# Side-chain variants of a minibinder against a GatB/YqeY domain protein

The target was a GatB/YqeY domain-containing protein from the Rhizobium/Agrobacterium group; the sequence used may represent a single domain. The site was a largely helical surface, rich in lysines interspersed with small and nonpolar residues, and it was approached by a 67-residue minibinder.

Target sequence: MTTKTELHDRIKADIDTAFRAGEKHRTDVLKTLISDAVTLAKKDEDRLPTNIEIVALLRKFIANAATMAAAFDKDGRAEKASLARAEIVILTGYLPPEVSADDIRAFLEGLKASGDIAIGPKGLGDAVKALKAKYGDAFDGKTMTPIAKEVVAG

Starting binder sequence: QSEREAKRIAYLVKNGASDKEIDRAIRKLGFSDEDIEDIKDFIKDFGDLPEEEFVFVLKDLIEMMRS

This is the structural model for those sequences.
Amino acid sequence: MTTKTELHDRIKADIDTAFRAGEKHRTDVLKTLISDAVTLAKKDEDRLPTNIEIVALLRKFIANAATMAAAFDKDGRAEKASLARAEIVILTGYLPPEVSADDIRAFLEGLKASGDIAIGPKGLGDAVKALKAKYGDAFDGKTMTPIAKEVVAG
Amino acid sequence: QSEREAKRIAYLVKNGASDKEIDRAIRKLGFSDEDIEDIKDFIKDFGDLPEEEFVFVLKDLIEMMRS
Repeated sequence: MTTKTELHDRIKADIDTAFRAGEKHRTDVLKTLISDAVTLAKKDEDRLPTNIEIVALLRKFIANAATMAAAFDKDGRAEKASLARAEIVILTGYLPPEVSADDIRAFLEGLKASGDIAIGPKGLGDAVKALKAKYGDAFDGKTMTPIAKEVVAG
Repeated sequence: QSEREAKRIAYLVKNGASDKEIDRAIRKLGFSDEDIEDIKDFIKDFGDLPEEEFVFVLKDLIEMMRS
């Protein structure tokens, strides 16, 4: 299937919009994200970052910002904590809709019950493949694979 | 241990290592020939994931195959 890259262009356009609006923090956050995404995509070839790559980086930046906000609170640096939390809000706006663990489990249990995925280690590959097909850009290996592992173990 | 092994294989896949080098790294995991072929099929299906996500998915496969 085609590899989508439109999120790159969307964020680049939003950088320009934020800059023209004088939104310095938003501009800086989005510029850093895109710079990192472009750098990672060019590691082995000259290309644009895919939507999947950008979403993974969004999740990484959000997790890091949450860690930094907690650290700044512990150190009494409320203004810095507030900026870290603002970064989370900015970046979350680009994420695909969140998929609940209950929805993921129900989907996989249905496939197991119908015999479409095997029980045991061989079933894990089939389950993750099904999750990628169903959720596309919303697929998150860190949160979804442990659920798949539990379902196919039983 | 499984995370380190998954990271090694993921780095080889993402950095364009030869099929022979990737096969050697997989064989070091200590599984049967049938299981090795399953892992190779898995890499074909999921090697396009961003490196950190590929590591997580591969690590869980290795752990489950060993349990």

All structures were computed, and every effect on binding is a prediction drawn from those models, not a measurement.

In the starting complex, the binder's third helix lay along target G125, V128, K129 and K132, and the following loop reached target I52, E53, A56 and F139. Its fourth helix ran from target K60 and K142, past T145 and K149, to a nonpolar patch around P121 and L124. Each variant was made from, and compared with, the best design up to that point, termed the template. Mutations always refer to the binder.

## The C-terminal end of helix 4

The E63Q variant was predicted to lose affinity. In the template, binder E63 formed a salt bridge with target K149; with glutamine there, the complex could not be modeled with confidence. Glutamine retains the size of glutamate but lacks its charge, so the loss of attraction to this lysine-rich surface was a plausible cause. E63 was retained.

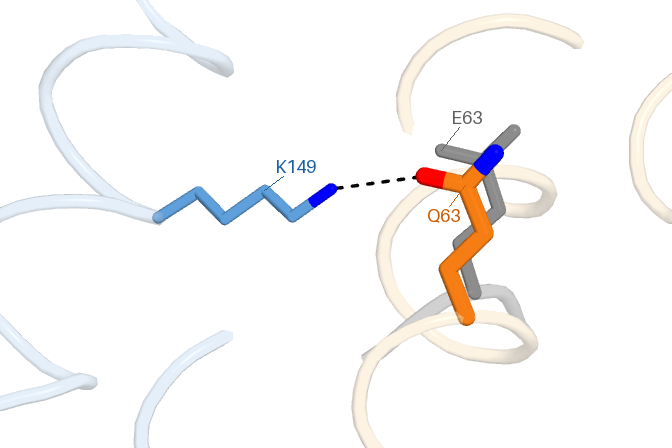
The E63Q mutation beside target K149, with the old side chain in gray, the new one in orange and target residues in blue. Throughout, dashed lines are the polar contacts of just the one model drawn; the text follows the consensus of the predictions, so the two can differ.

The binder bearing M64F was expected to engage the target about as tightly as the template. Phenylalanine covered the same target residues as methionine: G120, P121, L124, K149, V152 and A153. Elsewhere, binder F46 gained contact with target F139, and binder F56 and V57 with target G141, while F46 left target G125, V57 left target V128, and the bridge from binder E63 to target K149 opened. The patch apparently accepted either hydrophobic side chain, with gains and losses roughly canceling, and the template kept M64.

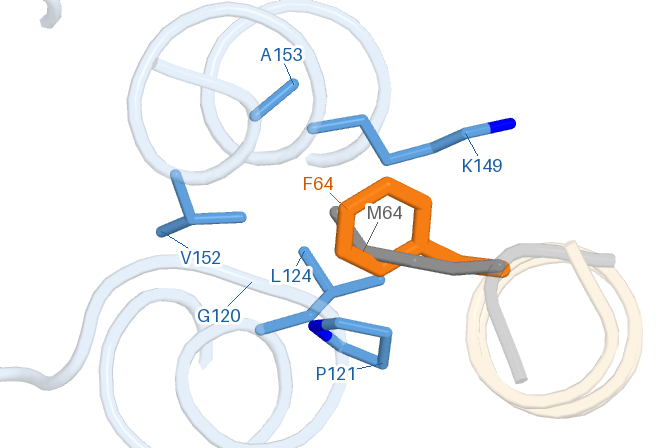
The M64F mutation among target G120, P121, L124, K149, V152 and A153.

## Helix 3 and the adjoining loop

Together, D48F and E51Q reduced predicted binding. Binder D48, in the loop, had been ion-paired with target K132, whereas E51, early in helix 4, only grazed target K43. The variant yielded no reliable binding pose. It removed two negative charges and introduced a bulky ring, any of which could have mattered, and neither mutation was kept.

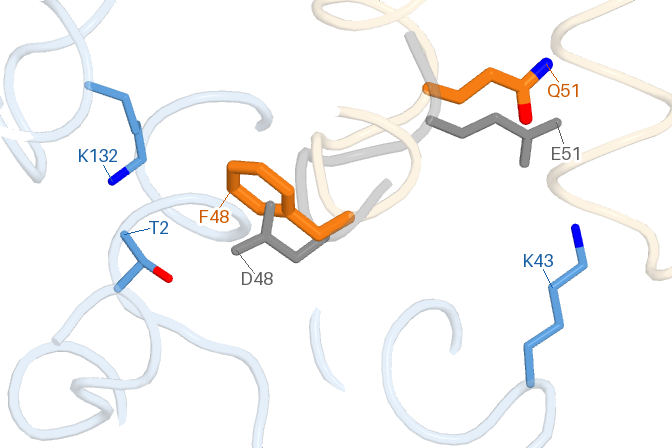
The D48F and E51Q mutations with target T2, K43 and K132.

Computed binding was enhanced in the F46E mutant. Binder F46, in helix 3, had rested against target G125, V128, K129 and K132. Glutamate gave up G125 and K129 but stayed against V128 and K132, and added a salt bridge to K132. Its methylene groups can lie on a nonpolar surface while its carboxylate meets a lysine, which may have suited this mixed patch. This variant became the template.

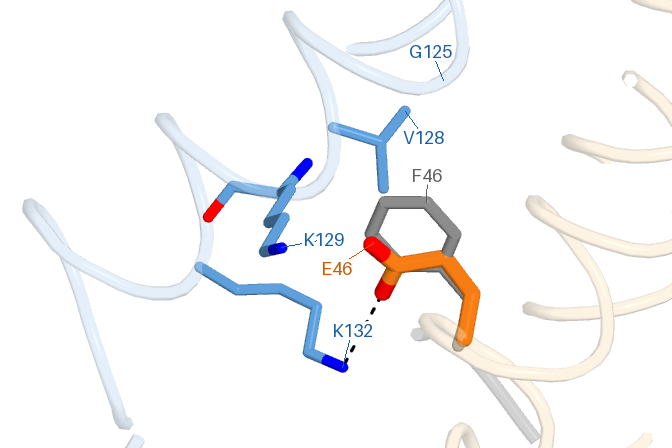
The F46E mutation against target G125, V128, K129 and K132.

With D48W in place, predicted binding fell sharply. The mutation removed the salt bridge between binder D48 and target K132, and no dependable arrangement of the complex emerged. As in the earlier variant containing D48F, a large aromatic group had replaced a small acid in the loop, although charge and bulk could not be separated as causes. D48 was retained.

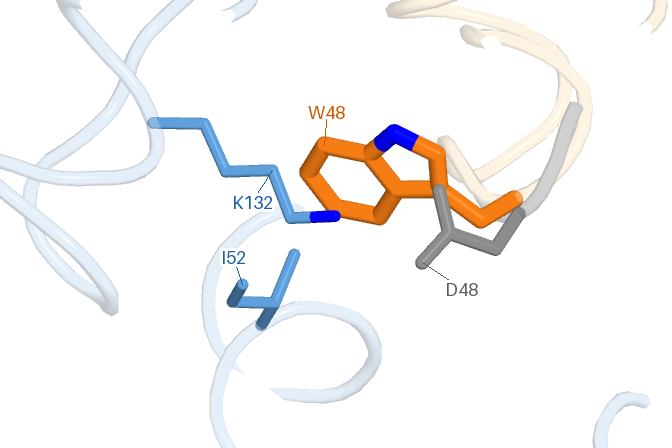
The D48W mutation near target I52 and K132.

The binder bearing D45S performed much like the template in the predictions. Binder D45, in helix 3, had lain against target K129 and formed a salt bridge with it, while serine made only glancing contact with target K129 and K132. The bridge therefore seemed dispensable here, perhaps because an exposed ion pair gains little over solvation of its separate charges. With no advantage to serine, D45 stayed.

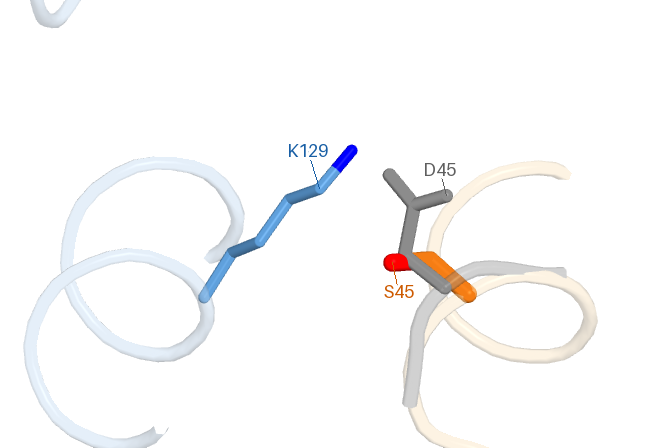
The D45S mutation beside target K129.

## The middle of helix 4 and the neighboring loop

The L61F variant gained affinity in the models. Like leucine, phenylalanine at this helix 4 position sat against target P121 and L124, and binder V57 additionally came into contact with target F139. Because the partners of residue 61 were unchanged, the gain may have come from a broad ring covering the same nonpolar surface more fully. L61F joined F46E in the template.

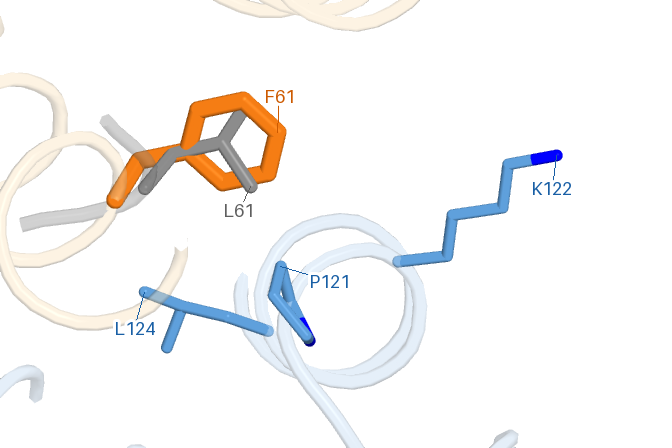
The L61F mutation with target P121, K122 and L124.

The binder bearing D45E and L49F was predicted to engage the target far less tightly than the template. Despite keeping its charge, binder E45 lost the bridge to target K129 and merely brushed that residue. In the loop, binder F49 preserved the contacts of leucine with target K132 and F139 and extended to V128. Meanwhile, binder E46 lost its contact with target V128 and its bridge to K132, and binder E52 lost its bridge to target K60. The larger ring may have displaced E46, but neither mutation was tested alone, and both were discarded.

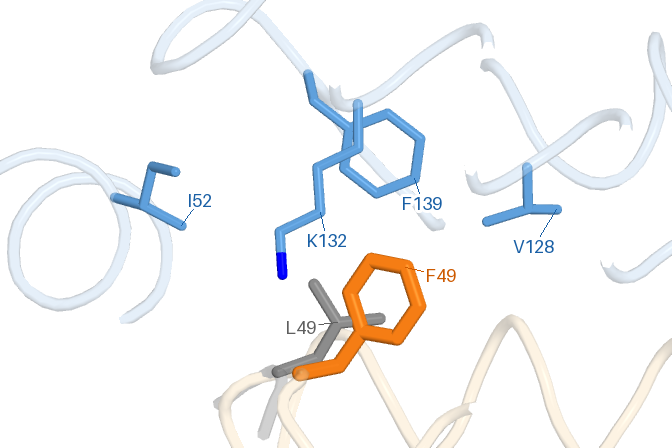
The L49F mutation among target I52, V128, K132 and F139.

In combination, E46F and D60A boosted modeled binding. The restored binder F46 lay against target G125, V128 and K129, in place of the contact with V128 and the bridge to K132 made by glutamate. In helix 4, binder D60 had contacted target T145 and K149 and was ion-paired with the latter; alanine only skimmed target L124, T145 and K149. Binder D48 also lost its bridge to target K132, and binder L49 and V57 both withdrew from target F139.

These contacts did not readily explain the gain. Alanine favors helices and avoids the cost of partly burying a charge, and the preference at position 46 might have shifted once F61 was present, but neither mutation could be credited individually. The new template differed from the starting binder by D60A and L61F.

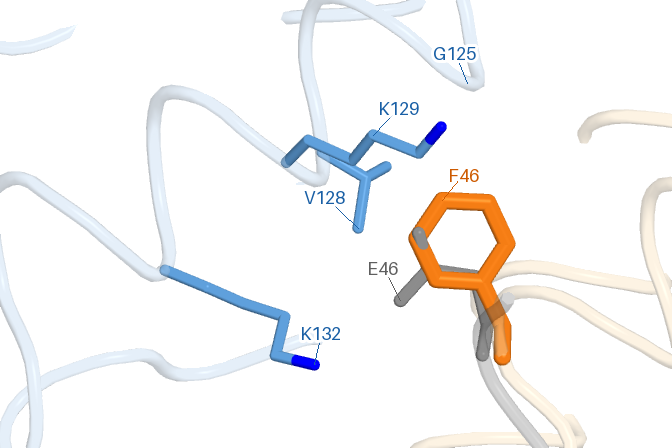
The E46F mutation against target G125, V128, K129 and K132.

Predicted binding was diminished when D48W was introduced into this template. Here binder D48 had only marginal contact with target K132. Tryptophan settled against that lysine, while binder L49 lost its own contact with it. Since there was no salt bridge to break this time, the result suggested that an aromatic side chain was itself a poor fit in the loop, or that the negative charge helped from a distance. D48 was again retained.

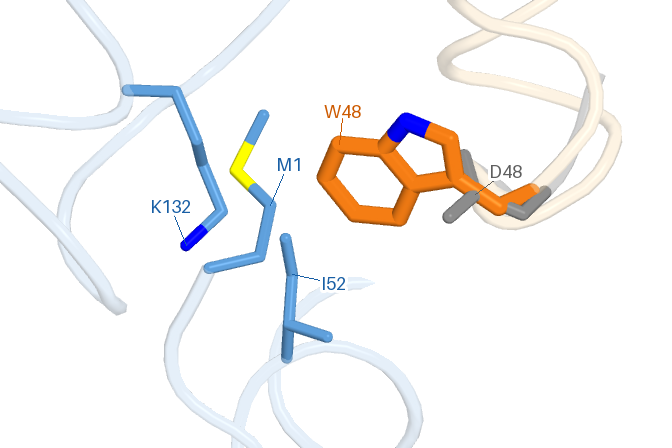
The D48W mutation with target M1, I52 and K132.

With F61M in place, computed binding fell. Methionine still reached target P121 but no longer L124, and binder F56 lost contact with target G141. Renewed contacts from binder F46 to target K132 and from binder L49 to target F139, along with the bridge from binder D48 to target K132, did not compensate. Taken with the leucine comparison, this suggested that a broad, rigid ring fitted here better than a branched or flexible chain. F61 remained.

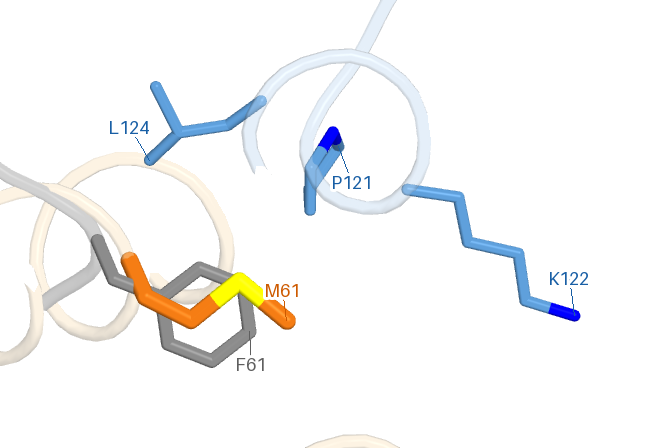
The F61M mutation with target P121, K122 and L124.

## Helix 1 and the flanks of the central interface

The binder bearing K14S performed about as well as the template in the models. Binder K14, in helix 1, had scarcely reached target K43, whereas S14 shared a backbone hydrogen bond with it. At the same time, binder N15 lost its hydrogen bond to target K43, and binder D38 its salt bridge to target K122. This exchange of peripheral polar contacts appeared neutral and was not carried forward.

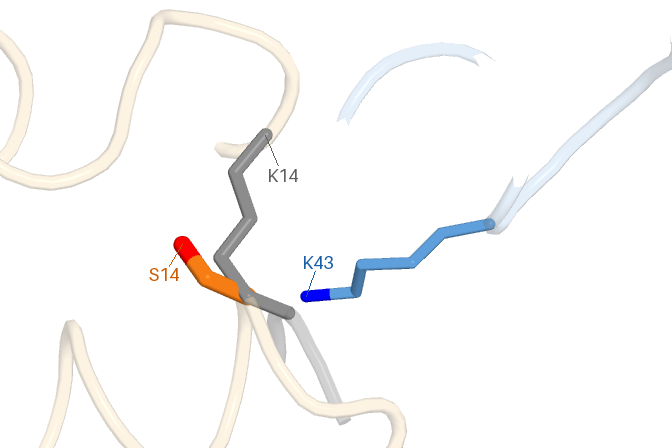
The K14S mutation beside target K43.

The E52R variant was predicted to gain affinity. Binder E52, near the start of helix 4, had rested against target K60 and formed a salt bridge with it. Arginine instead bridged to target D140 and lay along target R59, and binder E53 gained contact with target F139. Although this brought two positive charges together, the flat guanidinium groups of arginines can stack, and the nearby acid may have offset the repulsion. E52R was added to the template.

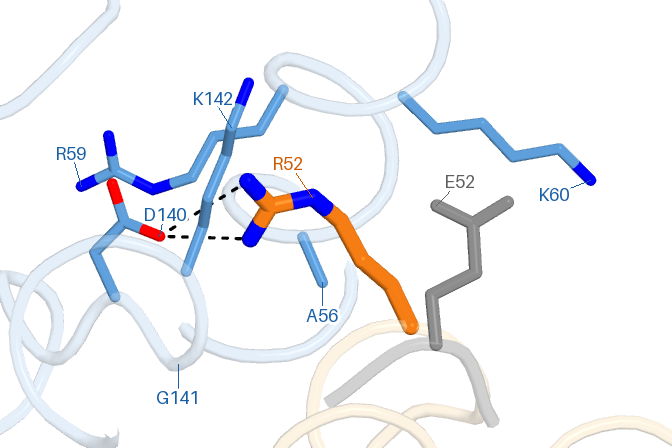
The E52R mutation among target A56, R59, K60, D140, G141 and K142.

The binder bearing A60W was expected to bind far more weakly than the template. Binder A60 had made only light contact with target L124, T145 and K149, and the tryptophan variant could not be placed on the target with confidence. Light contact evidently did not imply a cavity waiting to be filled: aspartate and alanine had both been accommodated, but an indole was probably too large. A60 was kept.

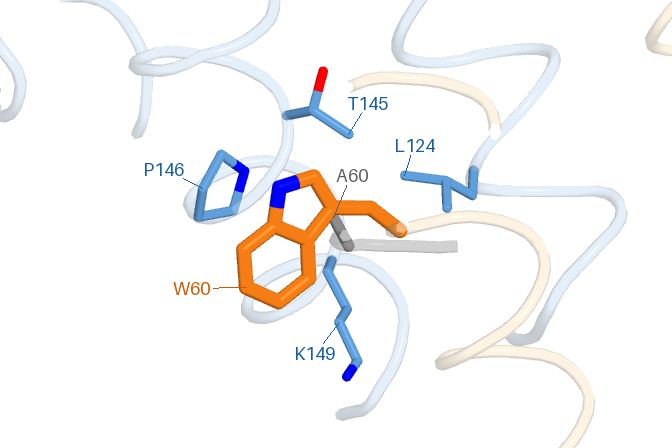
The A60W mutation with target L124, T145, P146 and K149.

In this binder, R52K greatly reduced predicted binding. Lysine lost both the bridge to target D140 and the contact with target R59, leaving only a slight approach to target K60, and binder E53 moved off target F139. Positive charge alone was thus insufficient. The longer reach and planar, multiply hydrogen-bonding head of arginine probably mattered, and R52 was retained.

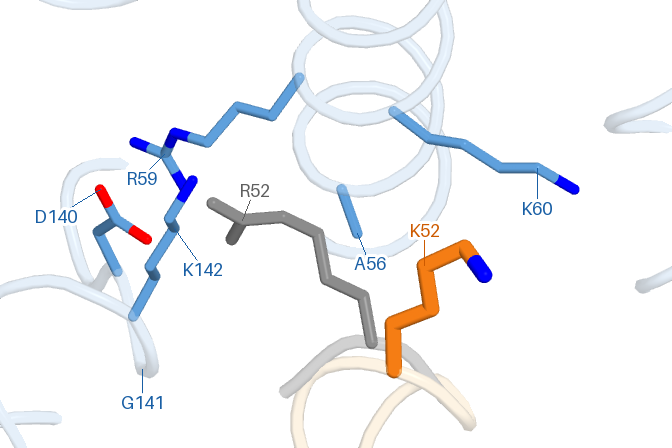
The R52K mutation among target A56, R59, K60, D140, G141 and K142.

Modeled binding was strongly diminished in the F46H and L49V double mutant. Binder H46 left target G125, V128 and K129 and lay instead against target T67, on a different part of the surface. Binder V49 made no persistent target contact where leucine had met target K132, and binder D45 lost both its packing and its bridge with target K129. A more polar ring and a shorter aliphatic chain may together have loosened this region enough to change the pose. Their separate effects were unresolved, and neither was kept.

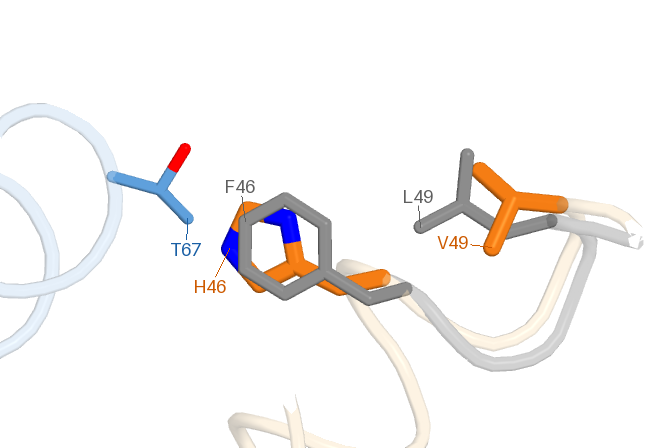
The F46H and L49V mutations with target T67, showing the old binder superimposed on the new pose.

With R52D in place, predicted binding fell steeply. Aspartate exchanged the arginine's partners, target R59 and D140, for packing and a salt bridge with target K142. Binder D48 regained its bridge to target K132, binder L49 regained target F139, and binder E53 shifted its packing from target F139 to G141. However, binder P50 lost target E53, and binder F56 lost target G141. As with lysine, the substitute seemed unable to reproduce the span of arginine between R59 and D140, and new ion pairs did not make up for it. R52 stayed.

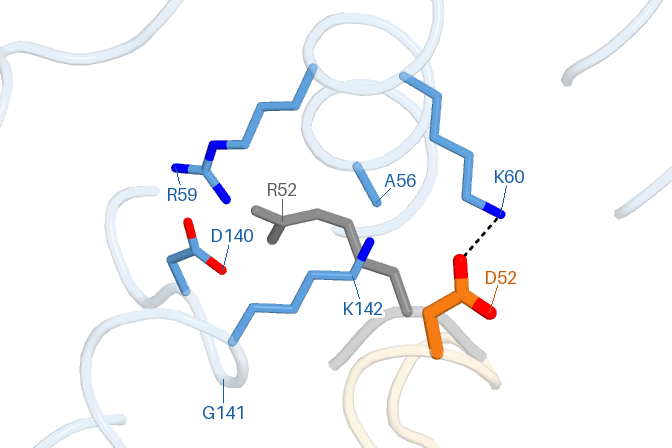
The R52D mutation among target A56, R59, K60, D140, G141 and K142.

## What the target favored

The best design carried E52R, D60A and L61F, with position 46 returned to phenylalanine. It was predicted to bind far better than the starting binder, and its interface was modeled with confidence.

Final binder sequence: QSEREAKRIAYLVKNGASDKEIDRAIRKLGFSDEDIEDIKDFIKDFGDLPEREFVFVLKAFIEMMRS

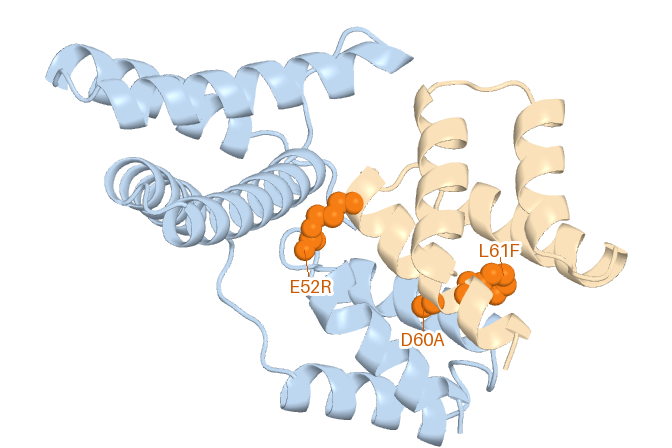
The whole final complex, with the target in pale blue, the binder in pale orange and the side chains that differ from the start as orange spheres.

The predictions favored a hydrophobic face on binder helix 4. Phenylalanine was preferred to leucine or methionine at position 61, over target P121 and L124, while position 64 accepted methionine or phenylalanine in the adjacent patch. Binder P50, F56, V57 and M65 also lined the interface but were never varied. Binder F46 covered target G125, V128 and K129, although glutamate had been preferred there in the starting background, so that choice appeared to depend on context.

Among polar positions, the models favored arginine at binder position 52, reaching target D140 alongside R59, and glutamate at 63, facing target K149. Position 60 was best kept small, and the loop was best left with D48 and L49. Positions 14 and 45 each tolerated serine. The changes to avoid, on these predictions, were aromatic residues at 48, tryptophan at 60, lysine or aspartate at 52, removal of the charge at 63, and the paired mutations D45E with L49F and F46H with L49V.